The binder covers a largely hydrophobic surface of a pimeloyl-ACP methyl ester carboxylesterase from Actinomycetota, spanning an exposed β-strand and nearby helices and loops. This 63-residue minibinder pairs its own strand with the target's and lays two helices against the surrounding surface.

Target sequence: MIGSGLPGHPWPDEMLAQARERVHSSVPADRLARYRDGTARHVDPADVLAMARAHTLWQVAGPDRGRADLADEVWEAAVEMCRLVFHRMWTGPRATERHLDPPAARRLSEIAVPALVVNGRSDVPGIQAVSGLLAEGIAGARRLDLPRTGHLAPLERPSEVTGALTTFLKSTM

Starting binder sequence: MKPVLVVLNGFSFNDFSDEEAKEFFRKLVEFFLKNIKDEDDRKLLKKFFEYSLENSDSFFFFF

All structures and binding changes are computational predictions, not measurements. Each trial mutates the parent, the best binder so far.

Trial 1 changes aspartate 41 to glutamine in the second helix, where the aspartate rests against target Thr162 and Thr166. For predicted binding, the mutation is harmful. Gln41 keeps only Thr162, suggesting that the longer, neutral side chain fits this site less well.

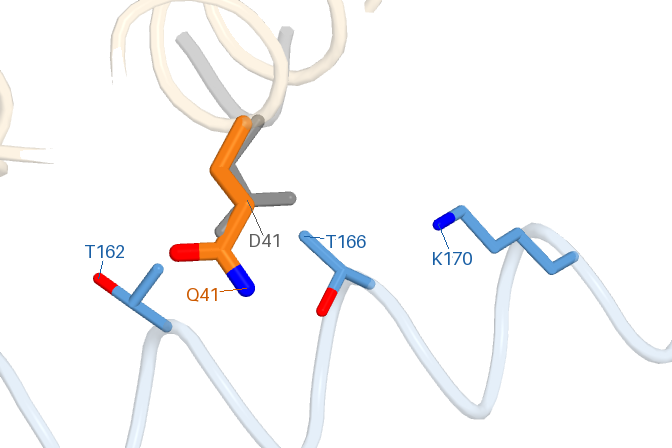
Aspartate 41 to glutamine near Thr162, Thr166 and Lys170, with the old side chain gray, the new one orange and target residues blue. Throughout, dashed lines are the polar contacts of just the one model drawn; a bond that most other predictions lack is treated as absent in the text.

Trial 2 changes phenylalanine 16 to tryptophan, replacing a loop residue that packs against target Val85 and Arg88. Predicted binding is essentially unaffected. Trp16 keeps both partners, so the larger ring appears to fit without adding anything useful.

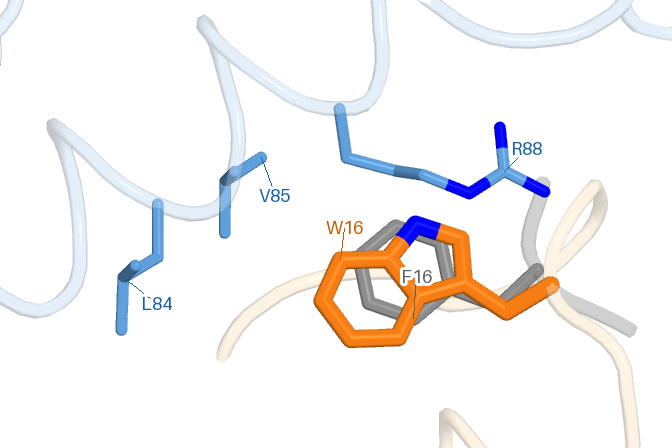
Phenylalanine 16 to tryptophan near target Leu84, Val85 and Arg88.

Trial 3 combines serine 17 to threonine with phenylalanine 63 to isoleucine. The loop serine grazes target Arg88, and the terminal phenylalanine has no stable partner. With these mutations, we expect tighter binding. Thr17 still grazes Arg88, Ile63 brushes target residues including Ile127 and His151, and binder Asp15 gains a hydrogen bond to the target's Ala95 backbone. Such light contacts do not reveal which mutation helps. Both are carried forward.

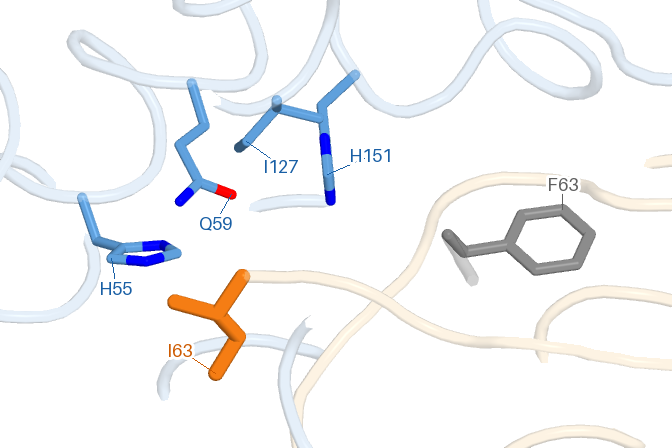
Phenylalanine 63 to isoleucine near target His55, Gln59, Ile127 and His151, with the old binder superposed on the new pose.

Trial 4 changes proline 3 to isoleucine just before the binder's strand, where the proline lies against target Val113. The mutation is predicted to be harmful. Ile3 retains Val113, but neighboring Val4 loses target Pro114, among other rearrangements. Proline's rigidity may help position the start of the strand.

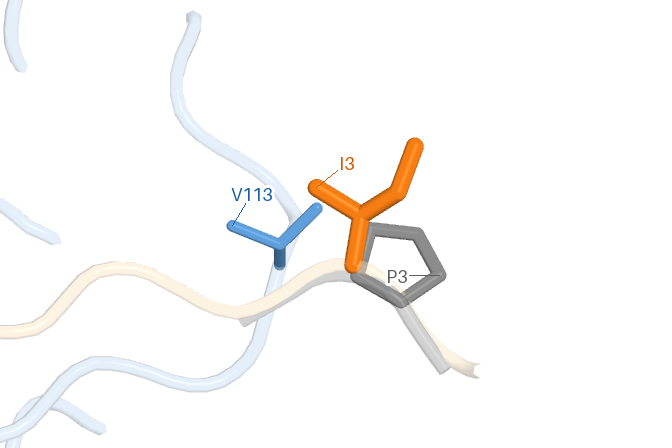
Proline 3 to isoleucine beside target Val113.

Trial 5 combines asparagine 9 to glutamate with phenylalanine 16 to leucine. These loop residues touch target His151 and the Val85–Arg88 patch, respectively. Modelled binding suffers. Glu9 reaches Ile127 and hydrogen-bonds to Ser131 but sits near the target's negatively charged Asp123, while Leu16 loses Val85. Charge repulsion, reduced packing or both could be responsible.

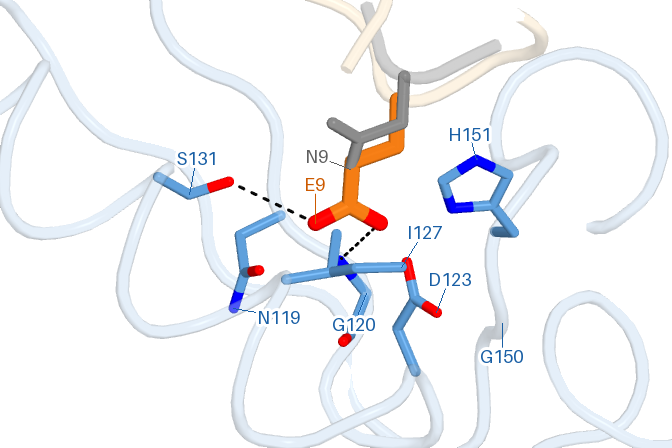
Asparagine 9 to glutamate near target Asp123, Ile127, Ser131 and His151.

Trial 6 changes aspartate 15 to serine. This loop residue hydrogen-bonds through its backbone to target Arg88 and also bonds to the backbone of target Ala95. With serine here, we expect steady binding. Ser15 keeps the Arg88 bond, which needs no particular side chain, and the lost Ala95 bond appears dispensable.

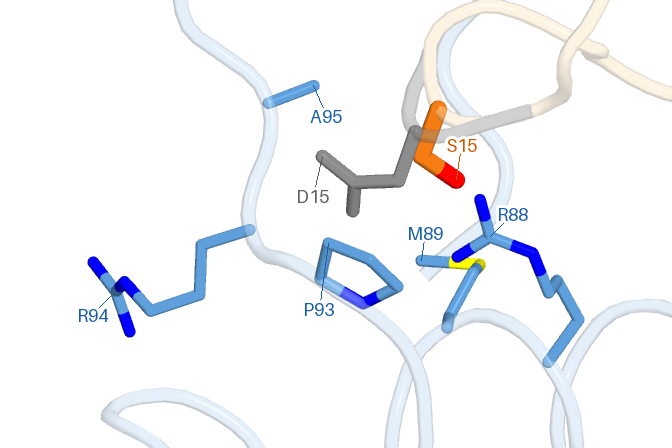
Aspartate 15 to serine near target Arg88, Arg94 and Ala95.

Trial 7 combines phenylalanine 31 to asparagine with leucine 45 to methionine. In the first helix, Phe31 meets target Glu73, Ala77 and Leu155; in the second, Leu45 meets target Thr162, Leu165 and Thr166. For predicted binding, the pair is very harmful. Asn31 has no lasting contact, Met45 trades Thr162 for Leu169, and binder Asp15 and Phe16 release target Arg88. Lost hydrophobic packing at position 31 is a plausible cause, although the methionine may contribute.

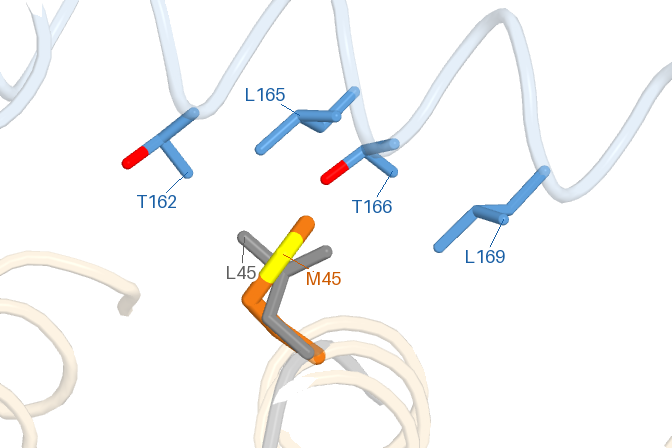
Leucine 45 to methionine near target Thr162, Leu165, Thr166 and Leu169.

Trial 8 changes asparagine 9 to leucine, removing the amide that lies against target His151. Computed binding suffers. Leu9 packs against target Leu152 instead. A branched hydrocarbon may be poorly suited to the polar surroundings of His151 and Asp123.

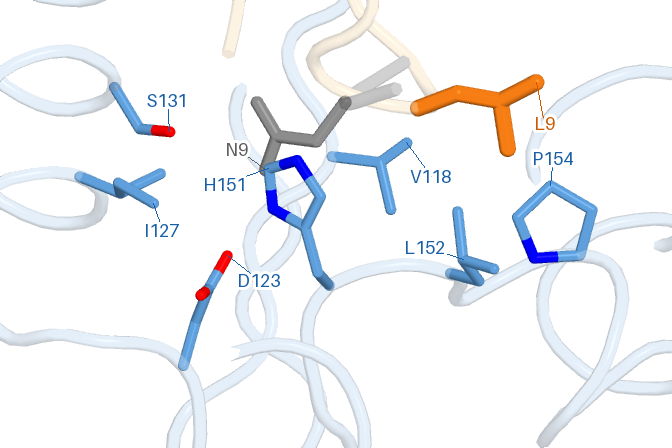
Asparagine 9 to leucine near target Asp123, His151 and Leu152.

Trial 9 changes phenylalanine 61 to histidine in the binder's tail, where the ring skims target Gly3 and Ser4. Here the model anticipates steady binding. His61 finds no regular partner, suggesting that those glancing contacts contribute little.

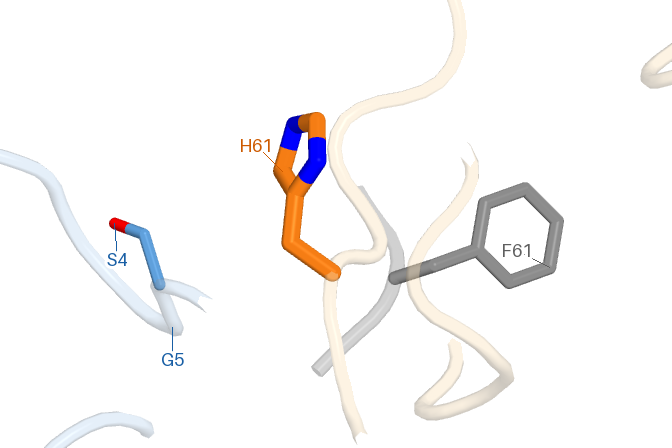
Phenylalanine 61 to histidine near target Ser4 and Gly5.

Trial 10 changes valine 7 to proline. This strand residue forms backbone hydrogen bonds with target Leu116 and Val118 and packs against Val117 and Leu134. The mutation is predicted to be severely harmful. Pro7 holds none of these contacts, the binder shifts, and its Pro3 and Val4 also lose partners. Proline lacks an amide hydrogen and restricts the backbone, which probably breaks the strand pairing.

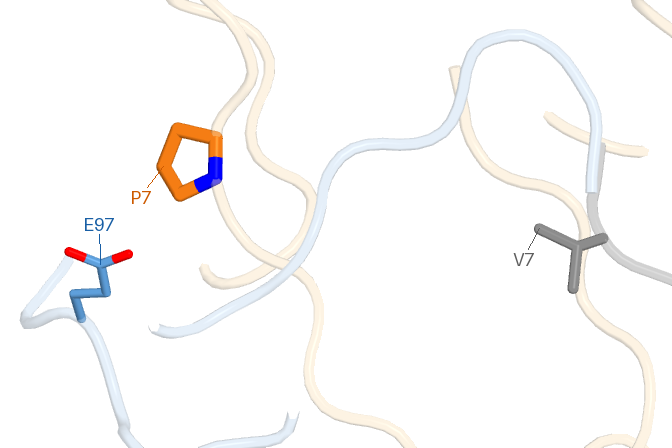
Valine 7 to proline with target Glu97, the old binder superposed on the new pose.

Trial 11 changes phenylalanine 31 to leucine, replacing the ring that lies against target Glu73, Ala77 and Leu155. Predicted binding improves. Leu31 keeps only Leu155, so added contact is not the explanation. Leucine may fit more easily than the ring while preserving hydrophobic packing that asparagine cannot supply. The mutation joins the parent.

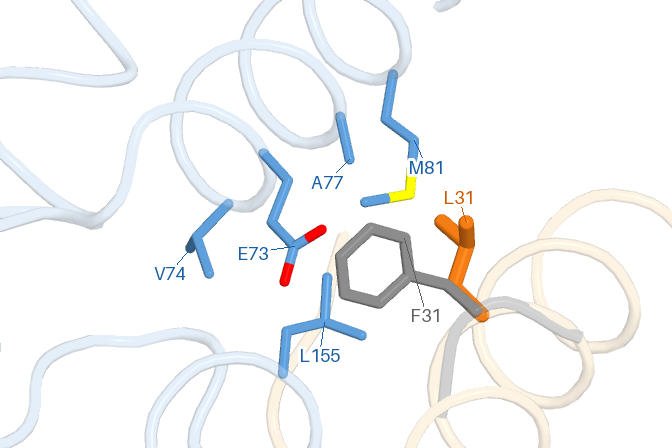
Phenylalanine 31 to leucine near target Glu73, Ala77, Met81 and Leu155.

Trial 12 combines leucine 5 to tyrosine with phenylalanine 62 to valine. In the strand, Leu5 packs against target Ile111 and Ala115 and pairs with the Pro114 and Leu116 backbones; in the tail, Phe62 brushes target Gly5. With these mutations, we expect looser binding. Neither new residue holds a contact, and binder Val7 loses its bond to Leu116. Tyrosine may be too bulky for the paired strands, though its effect is not isolated.

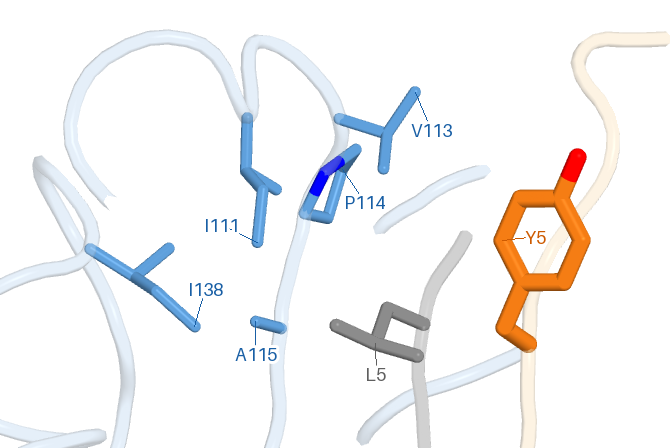
Leucine 5 to tyrosine near target Ile111, Pro114, Ala115 and Ile138.

Trial 13 combines phenylalanine 13 to tyrosine with phenylalanine 32 to isoleucine. The loop residue Phe13 touches target Met89, while Phe32, in the first helix, covers target Pro154, Pro158, Val161, Thr162 and Leu165. For modelled binding, the pair is harmful. Tyr13 moves to target Arg88, and Ile32 reaches only Pro154 and Leu155. An underfilled pocket at position 32 is a likely cause, but the tyrosine may share responsibility.

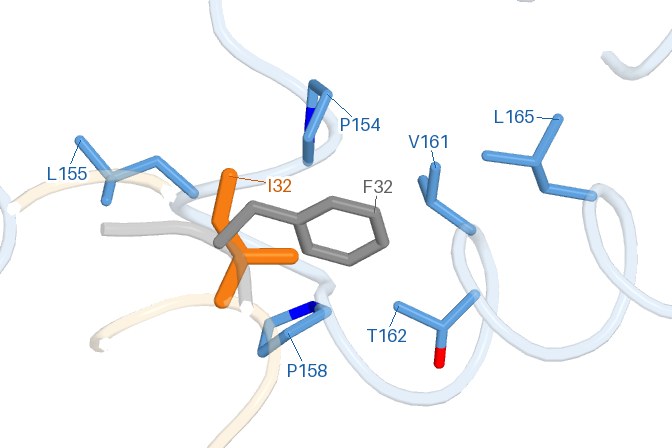
Phenylalanine 32 to isoleucine near target Pro154, Leu155, Pro158, Val161, Thr162 and Leu165.

Trial 14 combines asparagine 9 to glycine with isoleucine 36 to valine, at loop positions that contact target His151 and Thr162, respectively. Predicted binding is about unchanged. Both smaller residues only graze their partners. Unless the effects cancel, neither original side chain is essential, and position 9 seems to accept trimming more readily than added bulk.

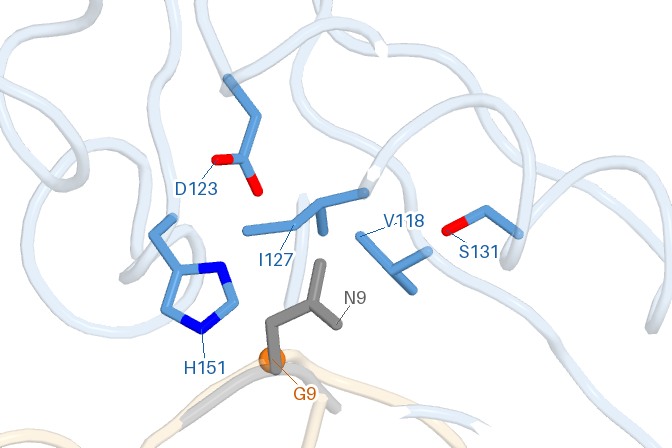
Asparagine 9 to glycine near target Asp123, Ile127, Ser131 and His151.

Trial 15 combines phenylalanine 32 to methionine with isoleucine 63 to asparagine. Phe32 occupies the target pocket between Pro154 and Leu165, while Ile63 lightly touches target residues including Gly5, Trp11 and Ile127. With this pair, we expect much looser binding. Met32 keeps only Pro154 and Thr162, Asn63 settles against Gly5, and the first helix loses contacts elsewhere. The result again suggests that the pocket prefers a broad ring, although the polar Asn63 could also matter.

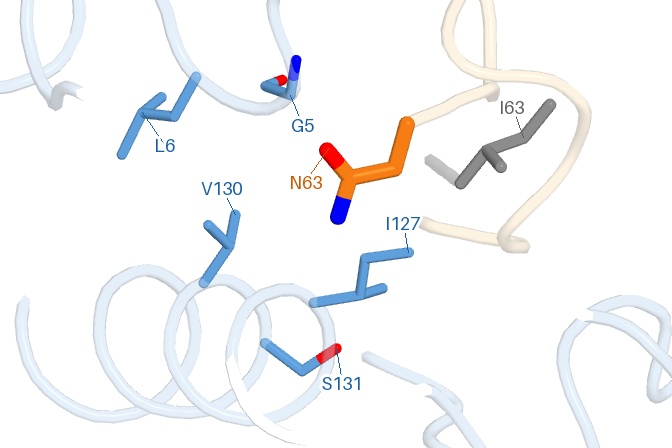
Isoleucine 63 to asparagine near target Gly5, Leu6, Ile127 and Val130, with the old binder superposed on the new pose.

Trial 16 changes asparagine 35 to lysine at the end of the first helix, where the asparagine touches target Pro158. For predicted binding, the mutation is beneficial. Lys35 keeps Pro158, adds target Leu155 and forms a salt bridge with target Glu73. Its long hydrocarbon stem and charged tip probably suit this boundary between nonpolar and acidic surface. The mutation is kept.

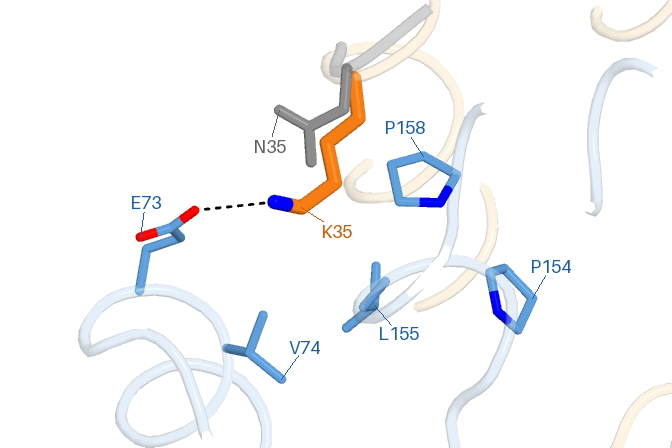
Asparagine 35 to lysine near target Glu73, Leu155 and Pro158.

The best design carries serine 17 to threonine, phenylalanine 31 to leucine, asparagine 35 to lysine and phenylalanine 63 to isoleucine. It is predicted to bind far better than the starting binder, with a confidently modelled interface.

Final binder sequence: MKPVLVVLNGFSFNDFTDEEAKEFFRKLVELFLKKIKDEDDRKLLKKFFEYSLENSDSFFFFI

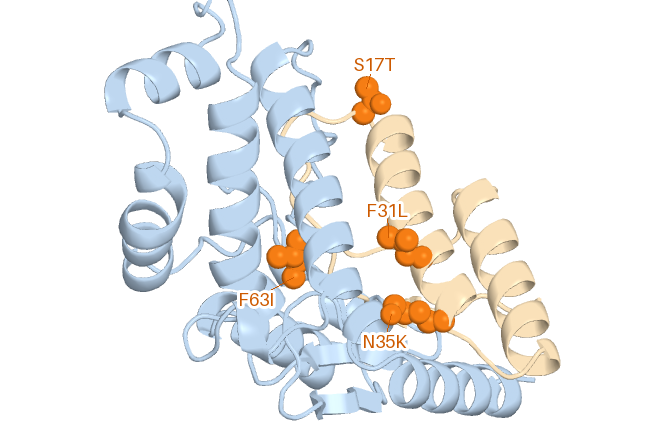
The final complex, with the target pale blue, the binder pale orange and side chains that differ from the start as orange spheres.

The predictions favor an intact binder strand paired with target residues 114–118, with Leu5 and Val7 providing aliphatic packing and Pro3 leading into it. On the first helix, they favor leucine at 31 against target Leu155, lysine at 35 reaching target Glu73 and, judging from paired mutations, phenylalanine at 32 in the Pro154–Leu165 pocket. Aspartate is preferred to glutamine at 41, and position 16 accepts either phenylalanine or tryptophan against target Val85 and Arg88. Positions 15 and 61 tolerate the substitutions tried.

The predictions argue most clearly against proline within the strand, and also against leucine at 9. With less certainty, because other mutations accompany them, they disfavor tyrosine at 5, a negative charge at 9 beside target Asp123, a small polar residue at 31 and a nonaromatic residue at 32.